# Antibody variants against a DUF1801 domain-containing protein

Target, a DUF1801 domain-containing protein from Gammaproteobacteria: MQGKDLRDLLEAHPDAKHHLSDANDYLVSYRFDTGTEVAFDPRTVKKCSVFLAKKPPAGLYHPDDLVIYEDDDEPSSALRRVSTKLASTRPLYRVRLKDPDLAKELLDWARLA

Starting antibody Fv, with the heavy chain (HC) and light chain (LC) each numbered sequentially: VH: QVQLQESGPGLVKPSETLSLTCTVSGFTVSDNHWHWVRQAPGKGLEWLGVIYDTGSTNYNTPFTSRLTISVDTSKNQFSLKLSSVTAADTAVYYCARQLVSTLDHWGQGTLVTVSS VL: EIVLTQSPDFQSVTPKEKVTITCRASQSVERMLHWYQQKPDQSPKLLIKHASTLLSGIPSRFSGSGSGTDFTLTINSLEAEDAATYYCQQSSAEQLTFGQGTKLEIK

Co-folded model of the target and the binder:
């Protein structure tokens, strides 16, 4: 799944709005009506990843596709420029996305998490 | 058209290894996640384990020492081996495909009886 | 391990009645709770995913609700063909589990 596919999914989502962009590092963030924020690189050609503030349920990710950022980890300098919420959260989670159906279910979960 | 078909011996002797194969059509076995679930006669469903598209596995805890799930991409099949079987392993065995977080396609099931 | 406890274990029902089946999880599964129907001598069939989303081709008389630990499957007007065993299943943990099943039988 490409980053542009995830952007299209979020642009079509009735409860999500574009929040911030950082063209230098090619990150964008979206904010749901619940206040949840997600961020990703919309230019990723393969295996787009999304940053999340909470660990998703096991059924919404493959074990090899979950990256966990602990207190000493620095995921991306651009993240703070598009989401102070995500940049300040530890543990922080990043999920690689294989397909739009998985991405849709993960985002619907994240909105309410 | 998607089909999952279990095959293997219907009778296995105690202490031997139960071996089943699921033949898949309509999906590519290496692009999906595959589960084995069993049901003892008159009992409920019991999840045995999963093999992911990466080849990684996750087994139900009581079975970790006896269970092996594997894939044969050349035949578009995945398989179950359960070692050291007893009468308690008598069940209908189902193979199933995972879609997102659910088991959306199931085989017809095959009865395996463990008896002398 | 997340234990799913269904209620009732068995129910004898009259056609056109409203039927309610419950599933209680030993810890929160959020919305990662799914319902399957198994008719006699058949493999299980997915009815409802993520607590409340009906699968394509499933009659609208089926509905699901709940989140966290308490979930409900409802059949608003039972048909004779709905005689089956119903299972809840969670995918919140890496170890999948099923409820013990609820058997519906037509009077």
């Amino acid at each position: 799944m490409q980053g542009k596919d995830l952007r299209d999914l979020l642009e079509a989502h009735p409860d999500a709005k574009h929040h911030l962009s950082d063209a230098n590092d090619y990150l964008v963030s979206y904010r749901f009506d619940t206040g949840t924020e997600v961020a990703f690189d919309p230019r990723t050609v393969k295996k787009c990843s999304v940053f999340l503030a909470k660990k998703p349920p096991a059924g919404l990710y493959h074990p090899d596709d979950l990256v966990i950022y602990e207190d000493d980890d620095e995921p991306s300098s651009a993240l703070r420029r598009v989401s102070t919420k995500l940049a300040s959260t530890r543990p922080l989670y990043r999920v690689r996305l294989k397909d739009p159906d998985l991405a849709k279910e993960l985002l619907d979960w994240a909105r309410l998490a | 058209q998607v089909q999952l078909q279990e095959s293997g011996p219907g009778l296995v002797k105690p202490s031997e290894t139960l071996s089943l194969t699921c033949t898949v059509s309509g999906f590519t076995v290496s692009d999906n996640h595959w589960h084995w679930v069993r049901q003892a006669p008159g009992k409920g469903l019991e999840w045995l384990g999963v093999i992911y598209d990466t080849g990684s596995t996750n087994y139900n805890t009581p079975f970790t020492s006896r269970l092996t799930i594997s894939v044969d991409t050349s035949k578009n099949q995945f398989s179950l081996k359960l070692s050291s079987v007893t009468a308690a392993d008598t069940a209908v065995y189902y193979c199933a495909r995972q879609l997102v977080s659910t088991l959306d396609h199931w085989g017809q099931g095959t009865l395996v009886t463990v008896s002398s | 391990e997340i234990v799913l406890t269904q209620s009732p274990d068995f129910q004898s029902v009259t056609p056109k009645e409203k039927v309610t089946i419950t599933c209680r999880a030993s810890q929160s599964v959020e919305r990662m709770l799914h319902w399957y129907q198994q008719k006699p001598d058949q493999s299980p069939k997915l009815l409802i995913k993520h607590a409340s989303t009906l699968l394509s081709g499933i009659p609208s008389r089926f509905s699901g609700s709940g989140s966290g630990t308490d979930f409900t499957l409802t059949i608003n007007s039972l048909e004779a063909e709905d005689a089956a065993t119903y299972y809840c299943q969670q995918s919140s943990a890496e170890q999948l589990t099923f409820g013990q099943g609820t058997k519906l039988e037509i009077k």

All structures were computer models, and the effects on binding were predicted from them rather than measured.

## 1. LC Ser92 to Arg

LC Ser92, in CDR-L3, was changed to Arg. Its contacts were unknown because the starting design could not be placed reliably on the target. Predicted affinity fell, and the replacement was dropped. The mutant's placement was also uncertain, leaving no contacts to explain the result.

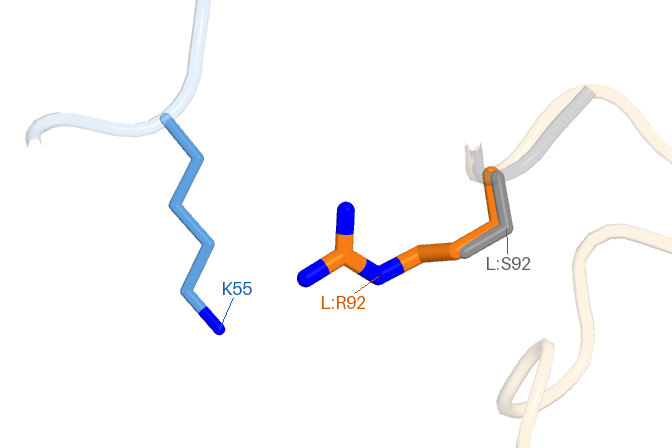
LC Ser92 to Arg near target Lys55, with the old binder laid onto the new pose (old side chain gray, new one orange, target residues blue). Here and below, any dashes link polar atoms that lie close in one sampled model; a bond that most other predictions lack is treated as absent in the text.

## 2. HC Ser56 to Arg

HC Ser56, in CDR-H2 and likewise without known contacts, became Arg. This was predicted to weaken binding, so the starting design remained the best so far. No dependable binding geometry emerged to show why.

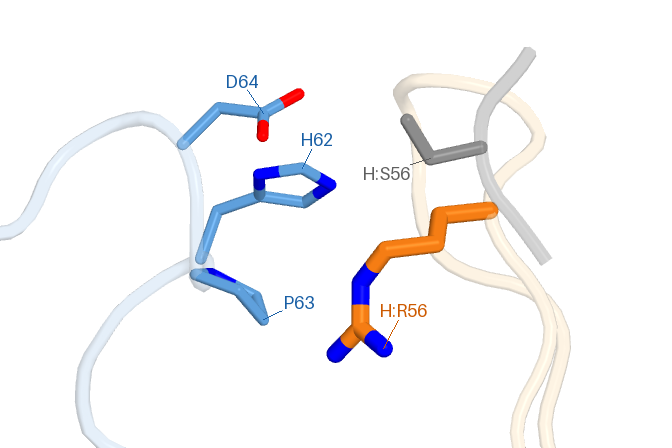
HC Ser56 to Arg, with target His62, Pro63 and Asp64.

## 3. HC Ser56 to Thr

The same HC Ser56 was changed to Thr. Predicted affinity rose sharply, and the mutant became the best design so far. The complex was now well defined, with HC Thr56 hydrogen bonded to target Asp64. Thr keeps the hydroxyl of Ser, and its extra methyl may have helped orient that group toward the carboxylate.

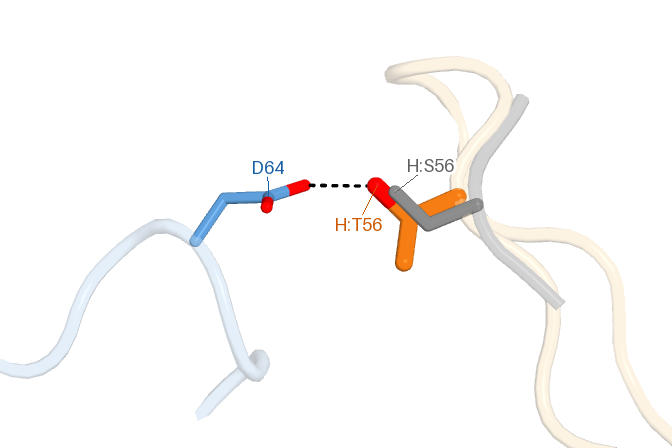
HC Ser56 to Thr, with target Asp64.

## 4. HC Val100 to Tyr

HC Val100, in CDR-H3, rested against the target's helical residues Asp101, Leu102 and Glu105. Replacing it with Tyr gave a far lower predicted affinity, so Val stayed. The antibody no longer had a clear position on the target, possibly because the aromatic ring was too large to fit against the helix.

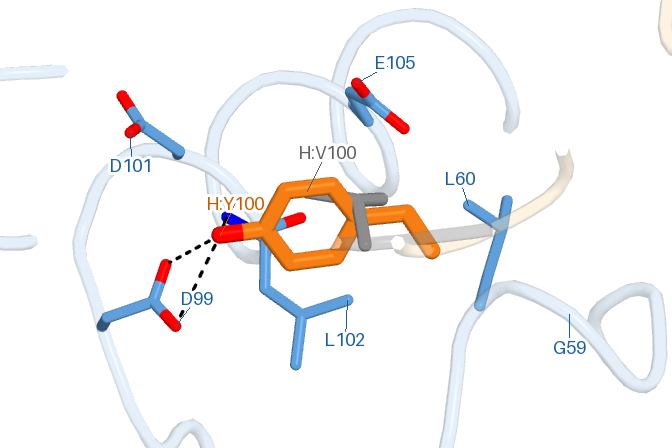
HC Val100 to Tyr, with target residues including Asp101, Leu102 and Glu105.

## 5. LC Arg31 to Lys

LC Arg31, a CDR-L1 residue that only grazed target Leu112, was changed to Lys. Predicted affinity fell steeply, and Arg was retained. The mutant could not be placed with confidence. Both side chains are positive, and the marginal original contact did not explain so large an effect.

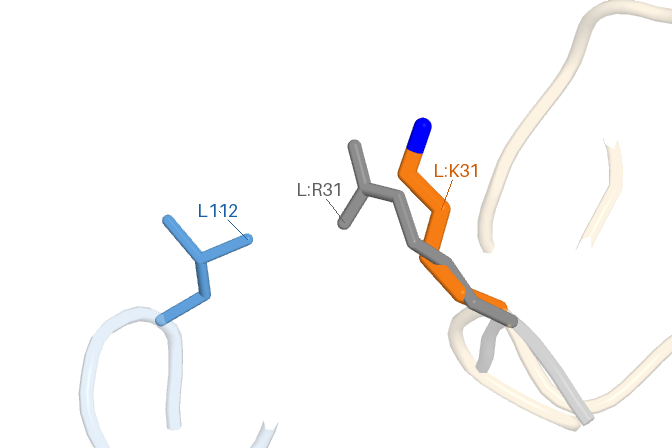
LC Arg31 to Lys, with target Leu112.

## 6. HC Leu99 to Tyr

Tyr replaced HC Leu99, which made only slight contact with target Asp101 from CDR-H3. The replacement was predicted to strengthen binding and was carried forward. HC Tyr99 lay against target Asp101 and hydrogen bonded to it, while HC Ser101 gained a hydrogen bond to target Glu105. A ring bearing a hydroxyl probably suited this acidic surface better than a purely nonpolar side chain.

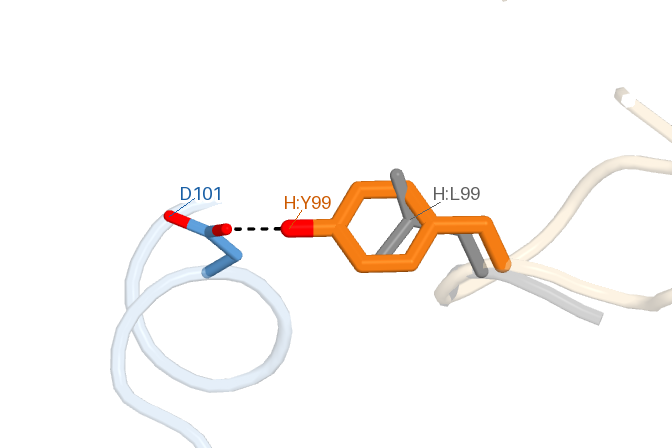
HC Leu99 to Tyr, with target Asp101.

## 7. HC Asp53 to Lys

HC Asp53, in CDR-H2, formed a salt bridge with target Lys98. With Lys in its place, predicted affinity was far lower than for the best design so far, and Asp stayed. The modelled binding mode became unreliable. Reversing the charge likely turned an attraction to target Lys98 into a repulsion.

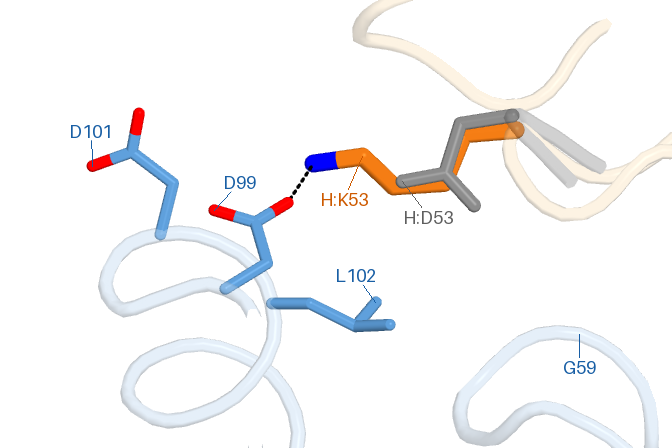
HC Asp53 to Lys, with target Gly59, Asp99, Asp101 and Leu102 and the old binder laid onto the new pose.

## 8. LC Ser92 to Asp

In the best design so far, the backbone of LC Ser92 hydrogen bonded to the backbone of target Ala58. Changing this Ser to Asp was predicted to weaken binding greatly, and the mutant was set aside. Its position on the target was uncertain. A charged group may have been hard to accommodate where the two backbones met.

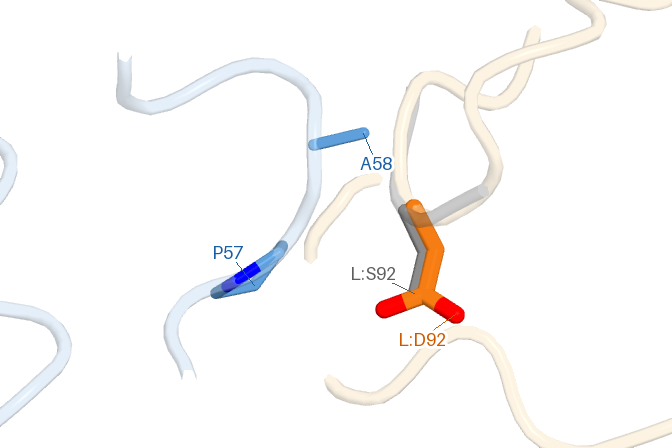
LC Ser92 to Asp, with target Pro57 and Ala58.

## 9. LC Ser92 to Asn

LC Ser92, the backbone partner of target Ala58, was next changed to Asn. Predicted affinity fell sharply, so Ser remained. The backbone hydrogen bond survived, but packing was lost between HC Tyr99 and target Asp101, and between LC Met32 and target Gly59. Taken with Arg and Asp, this suggested that a side chain larger than Ser disturbed the fit whatever its charge.

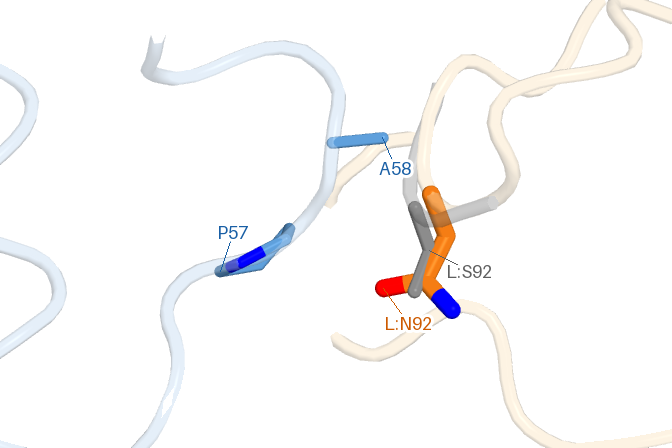
LC Ser92 to Asn, with target Pro57 and Ala58.

## 10. HC Tyr52 to Arg

HC Tyr52, which leaned on target Pro63 from CDR-H2, became Arg. The mutant had a much lower predicted affinity and was not kept. Its contacts could not be assigned reliably. Aromatic rings pack well against proline, and the flexible, charged Arg probably offered no equivalent surface.

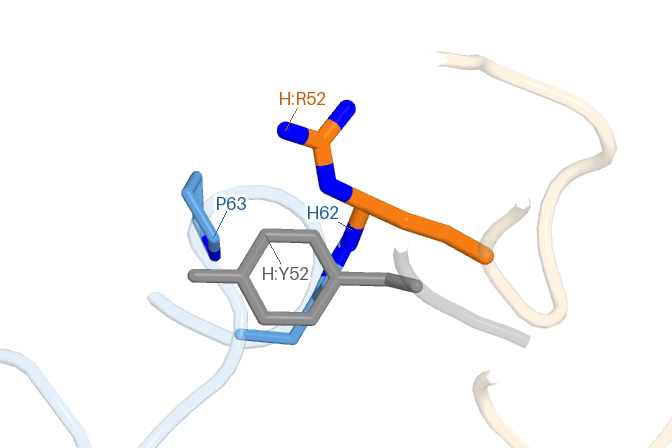
HC Tyr52 to Arg, with target His62 and Pro63.

## 11. HC Thr54 to His

HC Thr54, in CDR-H2, touched target Asp64 and hydrogen bonded to it. Its replacement with His was predicted to weaken binding substantially, and Thr was retained. HC His54 contacted target His62, Pro63 and Asp64, but its hydrogen bond went to His62. The broader contact apparently did not make up for losing the bond to the carboxylate.

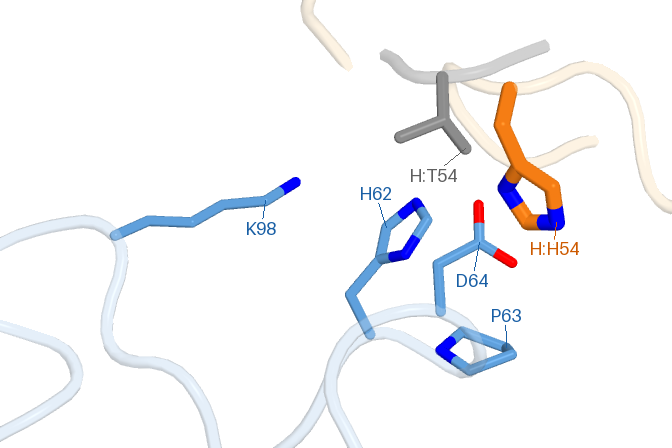
HC Thr54 to His, with target His62, Pro63, Asp64 and Lys98.

## 12. LC Met32 to Phe

Phe replaced LC Met32, a CDR-L1 residue nestled against target Pro57, Gly59 and Leu60. Predicted affinity fell far below that of the best design so far, which kept Met. The mutant had no well-defined placement. Flexible Met may have followed the contour of this target loop in a way that a rigid ring could not.

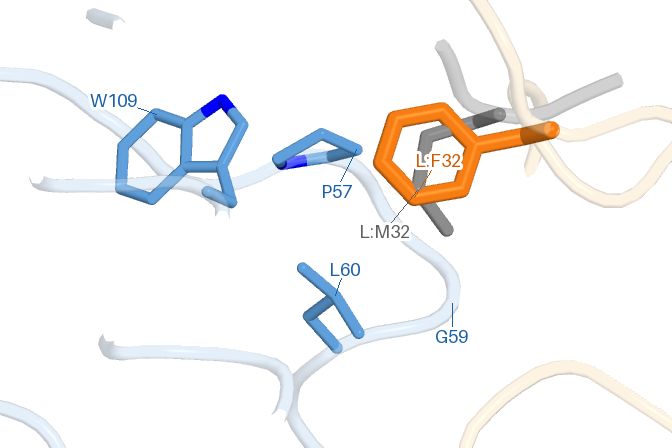
LC Met32 to Phe, with target Pro57, Gly59, Leu60 and Trp109.

## 13. HC Tyr99 to Trp

HC Tyr99, which both packed against and hydrogen bonded to target Asp101, was changed to Trp. Predicted affinity was much lower, so Tyr stayed. HC Trp99 still lay against target Asp101 but made no hydrogen bond. Leu had also lacked that bond, suggesting that the Tyr hydroxyl mattered more than bulk alone.

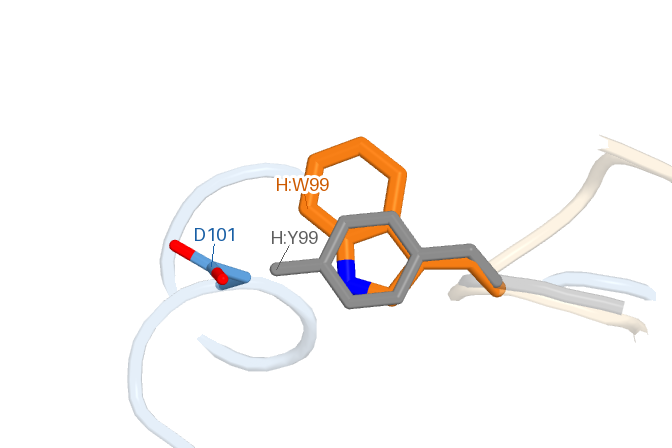
HC Tyr99 to Trp, with target Asp101.

## 14. HC His33 to Asn

HC His33, in CDR-H1, sat against target His62 and was changed to Asn. Predicted affinity rose, making this mutant the best design so far. HC Asn33 only brushed target His62. The smaller side chain may have relieved crowding, although the contacts alone did not explain the gain.

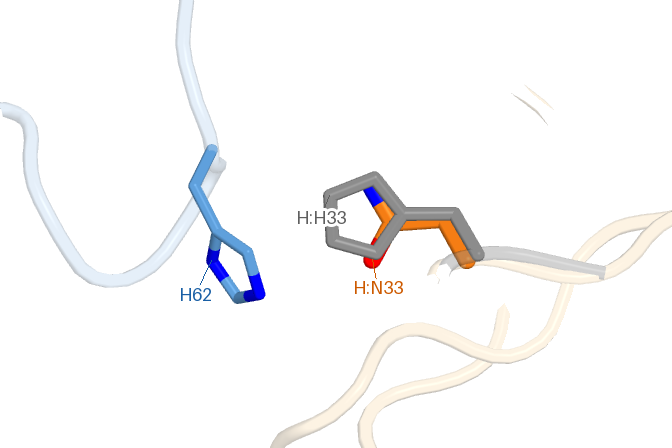
HC His33 to Asn, with target His62.

## 15. HC Val100 to Pro

HC Val100, still in contact with target Asp101, Leu102 and Glu105, became Pro. This was predicted to strengthen binding, and the replacement was kept. HC Pro100 touched the same residues. HC Tyr99 gained packing and a hydrogen bond with target Asp99, while LC His50 lost its hydrogen bond to target Glu105. Pro is compact, unlike the Tyr tried here, and its restricted backbone may have shaped CDR-H3 to position HC Tyr99 better.

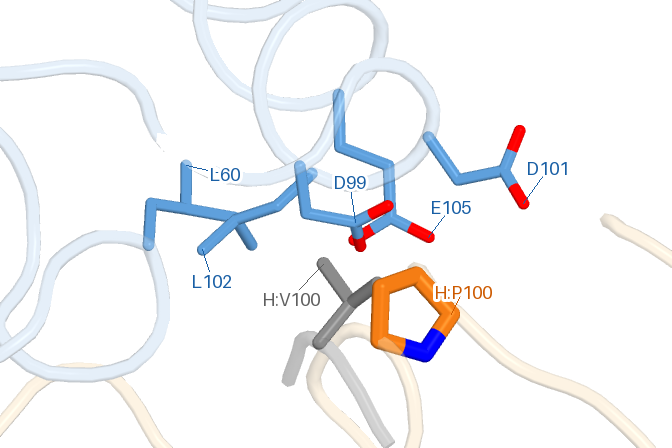
HC Val100 to Pro, with target Leu60, Asp99, Asp101, Leu102 and Glu105.

## The best design and what the predictions favored

Mutant 15 was the best overall, with a far higher predicted affinity than the starting design. It carried HC His33 to Asn, HC Ser56 to Thr, HC Leu99 to Tyr and HC Val100 to Pro.

Final sequence: VH: QVQLQESGPGLVKPSETLSLTCTVSGFTVSDNNWHWVRQAPGKGLEWLGVIYDTGTTNYNTPFTSRLTISVDTSKNQFSLKLSSVTAADTAVYYCARQYPSTLDHWGQGTLVTVSS VL: EIVLTQSPDFQSVTPKEKVTITCRASQSVERMLHWYQQKPDQSPKLLIKHASTLLSGIPSRFSGSGSGTDFTLTINSLEAEDAATYYCQQSSAEQLTFGQGTKLEIK

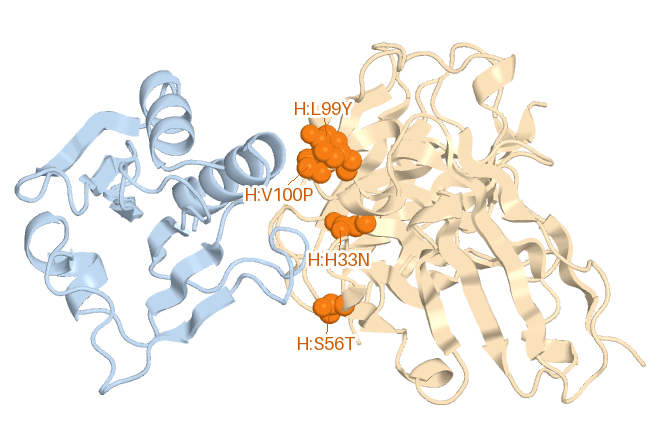
The whole final complex, with the target pale blue, the binder pale orange and side chains that differ from the start as orange spheres.

At the target's acidic patch of Asp99, Asp101 and Glu105, the predictions favored hydrogen bond donors around a compact residue. HC Tyr99 bonded to both aspartates, HC Pro100 fitted against the helix, and HC Ser101 bonded to the glutamate. That glutamate also formed a salt bridge with the framework residue LC Lys49 and contacted LC His50.

Along target His62 to Asp64, the favored arrangement was an aromatic ring at HC Tyr52 and small hydroxyl-bearing side chains at HC Thr54 and Thr56, both bonded to target Asp64. Nearby, Asn was preferred to His at HC position 33, and the negative HC Asp53 paired with target Lys98.

The target loop from Pro57 to Leu60 appeared to need a close fit. Flexible LC Met32 supplied nonpolar contact, while LC Ser91 and Ser92 made backbone hydrogen bonds to target Gly59 and Ala58, respectively. LC Glu94 also touched target Ala58, and LC Glu30 bonded to target Trp109, though neither binder position was varied.

The predictions disfavored larger side chains at LC position 92 and aromatic rings at LC position 32 or HC position 100. They also went against reversing the charge of HC Asp53, trading HC Tyr52 for Arg, and giving up the bonds from HC Thr54 or Tyr99 to target carboxylates. Even the conservative LC Arg31 to Lys was predicted to weaken binding greatly, so sparse contact did not mean that a position was free to change.